# Mutating a nanobody against Dyella RaiA

Target, the ribosome-associated translation inhibitor RaiA from Dyella: MSFLIEVSFLDMRPSKALYEDISRHALQLEHFAPTLTDCRITVRHTEARHRTGNHYRVLARVSLPGAQFEARRETGNDTHADVHVAVRDTFAALRRQLQDFLQVRRGEVKHHERPDAR

Starting nanobody: QVQLVETGGGLVQTGGSLRLSCKASGRIFSIILMGWFRQAPGKERDFVAKIWWSDGDTTYADSVKGRFTISRDNASNMVYLLMNNLKPEDTAVYYCAALAYDEVGRTTYQPFKYWGQGTQVTVSS

Modelled complex:
């Protein structure tokens, strides 16, 4: 009945803005897939050798009964490092994996309307 | 760590209004979301309303839309529930709840990690 969100920051200080951004994405994902039991996100900072800034890696894992999915993204191609874009793209990848998994199950089960208030 | 304390419950007649308050205190790294739930005697606890802390975005249960308003004051770590046009079916214990990260970076949703003790609201016919 609970959904655990765990956020780890490696080689960087915790960020209130990232906690909020990650939480919005995680809760949107849980709303889409209410059987999720946990979402674990790691944001790692590394120094780019380029003069323009910082490099971030985002790894996320979600679990539900009988299944687990991962996605990862980096701030990547020398556009200003925007860790929020990497977070967005990571959760988009998880959503696609969950959609594919759940559509197989929907072929066996009716559309789920939950009585939960959101 | 984080403590939530509700105030403002009481007895009110049908059609009346009440305003609930909840103060979050203690060691808080980041409040993300606060909300209100209620539990009537013999019933399960139901969602009432929630508000995102940074931008004030709100969500309401269908049964209270247009009658209840959730709001917050970031500076004081307060969340409020203004309840207008109260009906006997609104009678319940109202609980404040929060999604907030501690220093380890963990939180939970449904149930929220932090809960108040509850405040009784009774709407008489």
């Amino acid at each position: 009945m609970s959904f655990l969100i765990e956020v780890s920051f490696l080689d960087m200080r915790p960020s209130k803005a990232l906690y909020e951004d990650i939480s919005r994405h995680a809760l949107q994902l849980e709303h889409f897939a209410p059987t999720l039991t946990d979402c674990r996100i790691t944001v790692r900072h590394t120094e780019a050798r380029h003069r323009t800034g910082n490099h971030y890696r985002v790894l996320a894992r979600v679990s539900l009964p009988g299944a687990q999915f991962e996605a990862r993204r980096e701030t990547g191609n020398d556009t200003h490092a925007d860790v929020h874009v990497a977070v967005r793209d990571t959760f988009a990848a998880l959503r696609r994996q969950l959609q594919d998994f759940l559509q197989v199950r929907r072929g066996e089960v009716k559309h789920h309307e939950r009585p939960d208030a959101r | 760590q984080v403590q939530l304390v509700e105030t403002g419950g009481g007895l009110v007649q049908t059609g009346g209004s009440l305003r609930l308050s909840c103060k979050a205190s203690g060691r808080i790294f980041s409040i993300i979301l606060m909300g209100w739930f209620r539990q009537a005697p013999g019933k399960e606890r139901d969602f009432v309303a929630k508000i995102w802390w940074s931008d004030g975005d709100t969500t309401y249960a269908d049964s209270v839309k247009g009658r209840f308003t959730i709001s917050r004051d970031n500076a004081s770590n307060m969340v409020y529930l203004l309840m207008n046009n109260l009906k006997p079916e609104d009678t319940a214990v109202y609980y404040c709840a929060a999604l907030a990260y501690d220093e380890v970076g963990r939180t939970t949703y449904q149930p929220f990690k932090y809960w108040g003790q509850g405040t009784q609201v009774t709407v008489s016919s």

The site combines a target strand, L4 to F9, with a helical face carrying Y19, E20, S23, R24 and L27. The binder's CDR3 runs along the strand and the preceding loop, forming backbone hydrogen bonds, while CDR1 and CDR2 meet the helix. Numbering is sequential along each chain, not by an antibody scheme.

All structures and binding effects here are computed, and none is measured. The starting nanobody is the current lead until a variant improves on it.

## Step 1: S54N, Y101M, Y109E

Binder S54 hydrogen-bonds to target E20. Binder Y101 rests against target I5, V7 and Y19 and hydrogen-bonds to S23. Binder Y109 contacts target F3, L27 and E30, with a backbone bond to F3.

The combination is predicted to be strongly damaging. No reliable pose emerges. Placing glutamate near target E30 may cause repulsion, but no mutation is isolated.

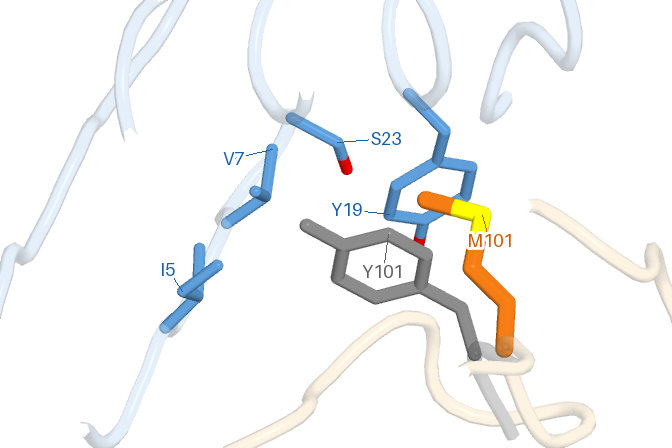
Y101M overlaid on the earlier pose near target I5, V7, Y19 and S23, with the old side chain gray, the new one orange and target residues blue. Dashes in these pictures mark polar contacts in a single prediction; only those that persist from model to model count as bonds in the text.

## Step 2: Y101R, P111S

Binder Y101 spans the target's strand and helix, while binder P111 only grazes target S2.

This pair is computed to be highly unfavorable, and the binder's placement becomes uncertain. A charge beside the nonpolar target I5 and V7 is a plausible cost, as is losing proline's stiffness.

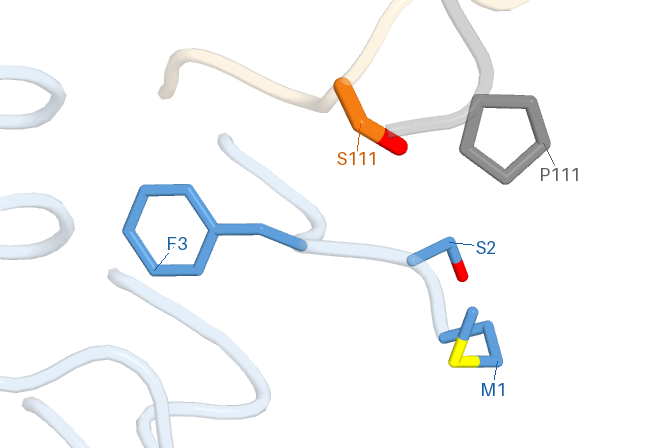
P111S overlaid on the earlier pose, beside target M1, S2 and F3.

## Step 3: I32R, R106K, T108F

In CDR1, I32 sits against target Y19, E20 and S23. In CDR3, R106 forms a salt bridge with target E6, and T108 brushes target F3 and L4.

Together the mutations are predicted to be severely damaging. With no dependable pose, the cause stays open, though arginine may be too long for the space at binder position 32.

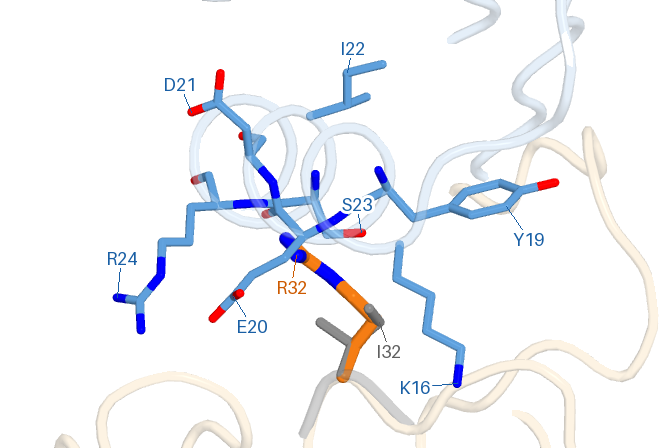
I32R overlaid on the earlier pose, among target residues including Y19, E20 and S23.

## Step 4: Y101F

This mutation keeps the ring of binder Y101 and removes the hydroxyl, its means of hydrogen-bonding to target S23.

The change is computed to be strongly unfavorable, leaving no well-defined complex. That hydrogen bond probably helps hold the starting sequence in place.

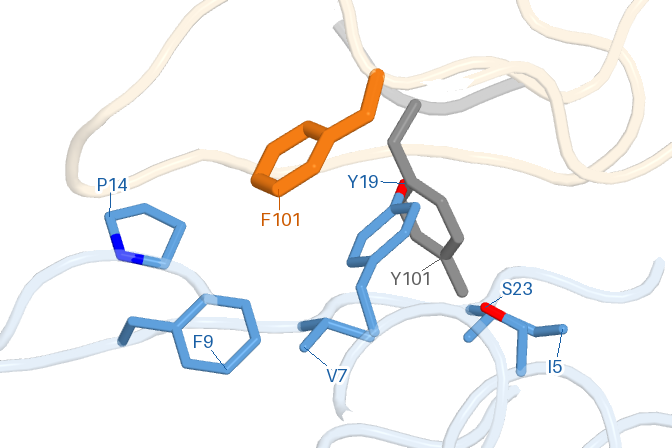
Y101F with target I5, V7, Y19 and S23.

## Step 5: F29E, I32T, R106H

Binder F29 lies against target P14 and Y19. Binder I32 also touches Y19, and binder R106 pairs with target E6.

The set is predicted to be very damaging. The binder finds no convincing position, perhaps because it gives up both nonpolar cover for target Y19 and a dependable positive charge near E6.

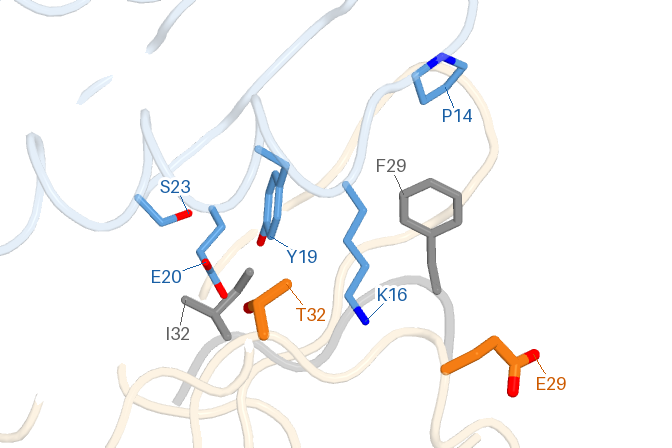
I32T and F29E with target P14, K16, Y19, E20 and S23.

## Step 6: D55L, Y101M, R106K

Binder D55 and R106 form salt bridges with target R24 and E6, respectively, and binder Y101 bonds to target S23.

This variant is computed to be far less favorable than the current lead, and its pose is unresolved. Leucine cannot form a salt bridge and methionine lacks a hydroxyl, so either could contribute.

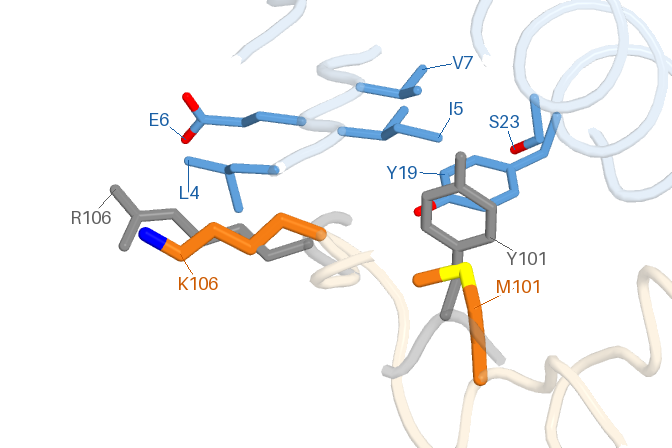
Y101M and R106K with target I5, E6, V7, Y19 and S23.

## Step 7: L99M, Y101F, Y109R

Binder L99 scarcely reaches target L27, binder Y101 bonds to target S23, and binder Y109 lies against target F3, L27 and E30.

The combination is predicted to be advantageous, and all three mutations enter the current lead.

Binder M99 now presses against target L27. Binder R109 keeps the backbone bond to target F3 and the L27 contact, and adds a salt bridge with E30. Binder F101 retains its packing without the S23 bond. Elsewhere, binder T107 loses its packing against target I5, and binder D55 and R106 approach like charges at target E20 and R40.

Since Y101F alone is computed to be unfavorable, M99, R109 or both appear to compensate for it. A mutation's effect can depend on its neighbors.

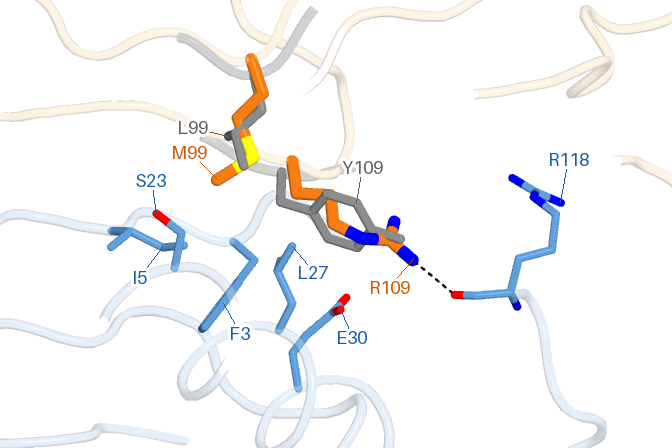
Y109R and L99M with target F3, I5, S23, L27 and E30.

## Step 8: L33I, R106Y

Binder L33 makes marginal contact with target L27. Binder R106 touches target L4 and forms a salt bridge with E6, while lying near R40.

The pair is computed to be heavily unfavorable and yields no trustworthy pose. Losing the E6 bridge may outweigh any relief from target R40, although L33I could also disturb CDR1.

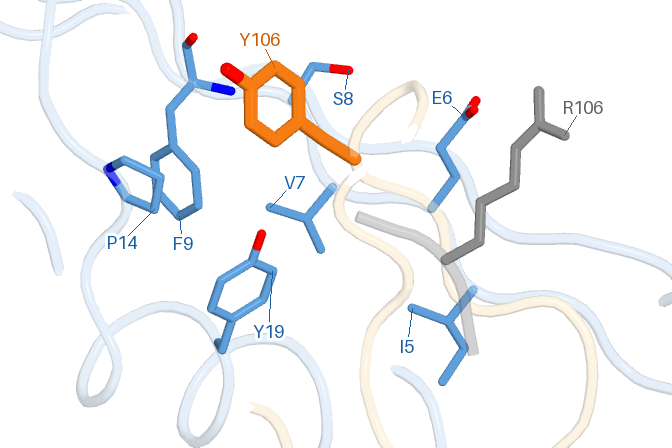
R106Y overlaid on the earlier pose, near target I5, E6, V7 and S8.

## Step 9: D55S, T107N

Binder D55 pairs with target R24 but sits near the acidic E20. Binder T107 shares a backbone hydrogen bond with target I5.

These mutations are predicted to be highly damaging, with no settled arrangement of the complex. The missing charge may be responsible, or asparagine may support strand pairing less well than the beta-branched threonine.

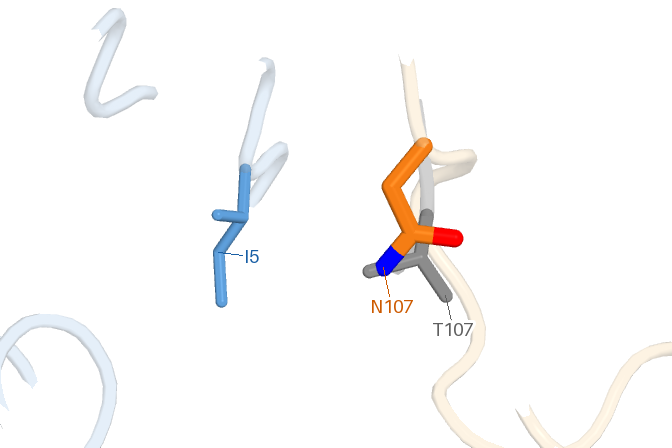
T107N beside target I5.

## Step 10: Q110R

In the current lead, binder Q110 hydrogen-bonds to target E30 and pairs its backbone with target S2.

Arginine is computed to be favorable here and is carried forward. The backbone bond remains, and the E30 contact becomes a salt bridge. Binder D55 also no longer lies close to target E20. The added charge pairing is the likeliest source of the gain.

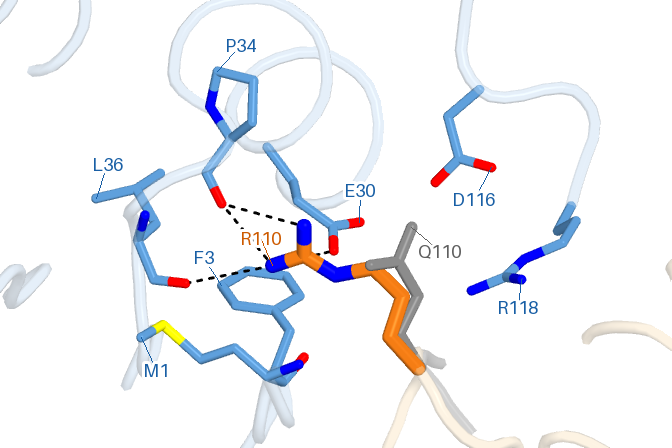
Q110R with target residues including F3, E30 and D116.

## Step 11: S30N, F101W, V104I

Binder S30 touches target Y19, binder F101 nestles against target I5, V7 and Y19, and binder V104 skims target V7.

The trio is predicted to be strongly damaging. The pose shifts, putting binder W101 against target P14, S15, K16 and Y19, while binder N30 and I104 make only glancing contacts. Binder D57 gains a salt bridge with target R24, but losses include binder T107's backbone bond to target I5 and binder M99's packing against target L27. The larger ring may displace CDR3, though it is not tested alone.

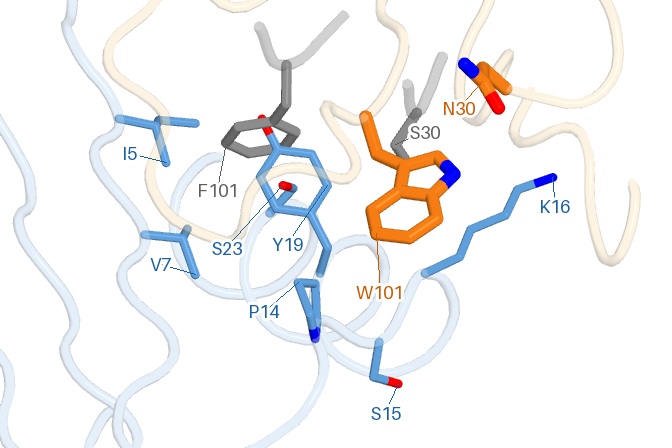
F101W and S30N with target I5, V7, P14, K16 and Y19.

## Step 12: R110E

Binder R110 holds a salt bridge with target E30 and a backbone bond with target S2.

Reversing its charge is computed to be sharply unfavorable. Binder E110 loses both bonds and merely rests against S2. Arginine outperforms both glutamine and glutamate, which suggests that this position benefits from complementing target E30.

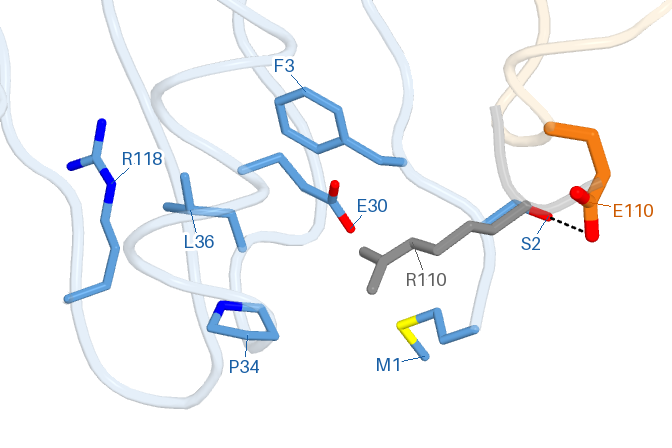
R110E with target S2, F3 and E30.

## Step 13: F29S, K113Q

Binder F29 covers target P14 and Y19, whereas binder K113 has no persistent target contact.

The pair is predicted to be advantageous and joins the current lead.

The pose shifts, and binder S29 forms a backbone hydrogen bond with target K16, while binder Q113 still lacks a steady partner. Binder I32 gains contact with K16, and target R24 picks up a hydrogen bond from binder S54 and a salt bridge from D57. In exchange, binder S30, M99 and F101 lose their packing against target Y19, L27 and I5, respectively. Removing the bulky ring may let the binder settle better on the helix, but a contribution from K113Q cannot be excluded.

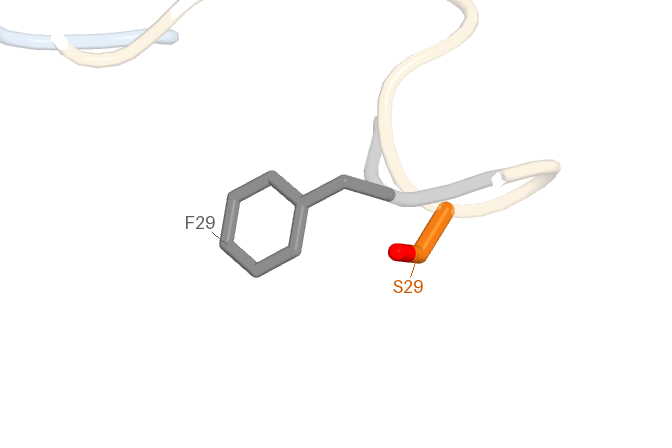
F29S with the old binder overlaid on the new pose and no target residue near enough to draw.

## Step 14: W52N, M99Y, T108K

Binder W52 spreads across target E20, S23, R24 and L27. Binder M99 touches target S23, and binder T108 hydrogen-bonds to target E6.

This set is computed to be very unfavorable, and no credible pose results. Losing tryptophan's broad surface is a likely cost, and tyrosine at binder position 99 may crowd the helix.

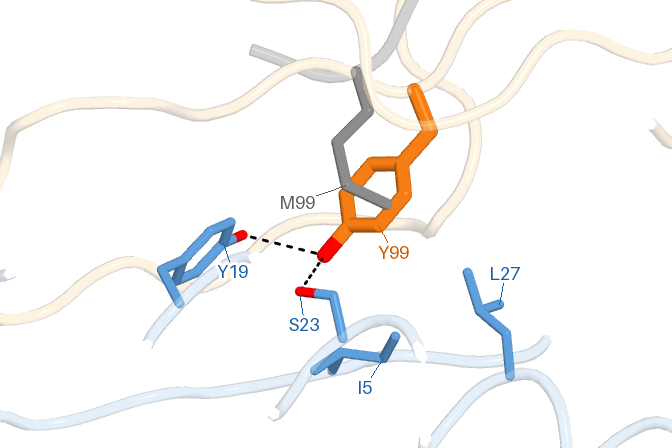
M99Y with target I5, Y19, S23 and L27.

## Step 15: I32L, D57T

Binder I32 contacts target K16, Y19 and E20, and binder D57 pairs with target R24.

The mutations are predicted to be tolerated, with essentially no change, so the current lead stands. Binder L32 keeps the same partners, while T57 hardly reaches target R24. That salt bridge seems dispensable, perhaps because binder D55 also engages R24.

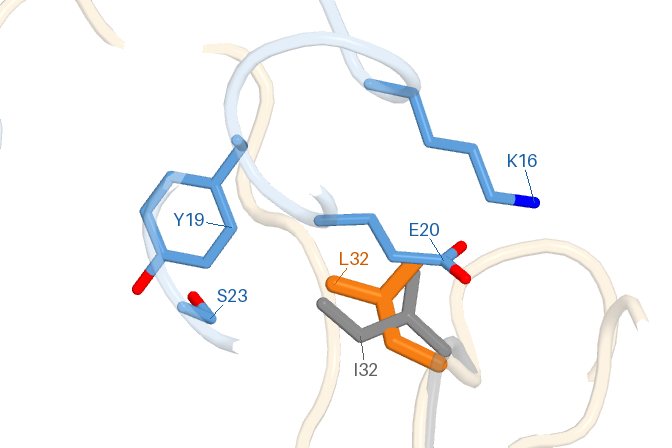
I32L with target K16, Y19, E20 and S23.

## The resulting design

The best design comes from step 13: QVQLVETGGGLVQTGGSLRLSCKASGRISSIILMGWFRQAPGKERDFVAKIWWSDGDTTYADSVKGRFTISRDNASNMVYLLMNNLKPEDTAVYYCAAMAFDEVGRTTRRPFQYWGQGTQVTVSS

It carries F29S, L99M, Y101F, Y109R, Q110R and K113Q, and is computed to be far more favorable than the start. In its confidently modelled interface, the strand pairing has slid by two residues: binder G105, T107 and R109 bond to the backbone of target F9, V7 and I5. The earlier salt bridges to target E30 are not among its main contacts.

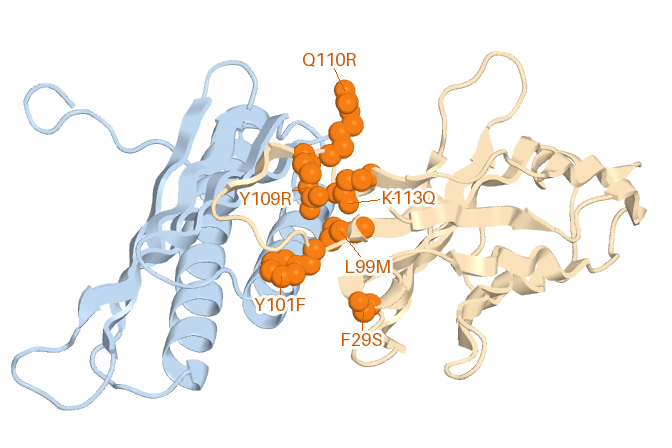
The final complex, with the target pale blue, the binder pale orange and side chains that differ from the start as orange spheres.

## What the target wants

The predictions favor a CDR3 backbone paired with the target strand, with binder R106 and T108 offering a positive charge and a hydroxyl to target E6. Binder E103 supplies an acid for target R13.

On the helix, they favor nonpolar binder side chains: isoleucine or leucine at 32, a broad ring at 52, and phenylalanine at 101 against target Y19, the last when accompanied by M99 and R109. Binder S54 and D55 give target R24 polar and acidic partners. A small residue at binder position 29 suits the final pose, and arginines at 109 and 110 accompany predicted gains, although their contacts depend on the pose.

The clearest things to avoid are an acid at binder position 110 and Y101F on its own. More tentatively, because these mutations come in groups, the predictions disfavor replacing binder W52, D55 or R106, or putting methionine, arginine or tryptophan at 101.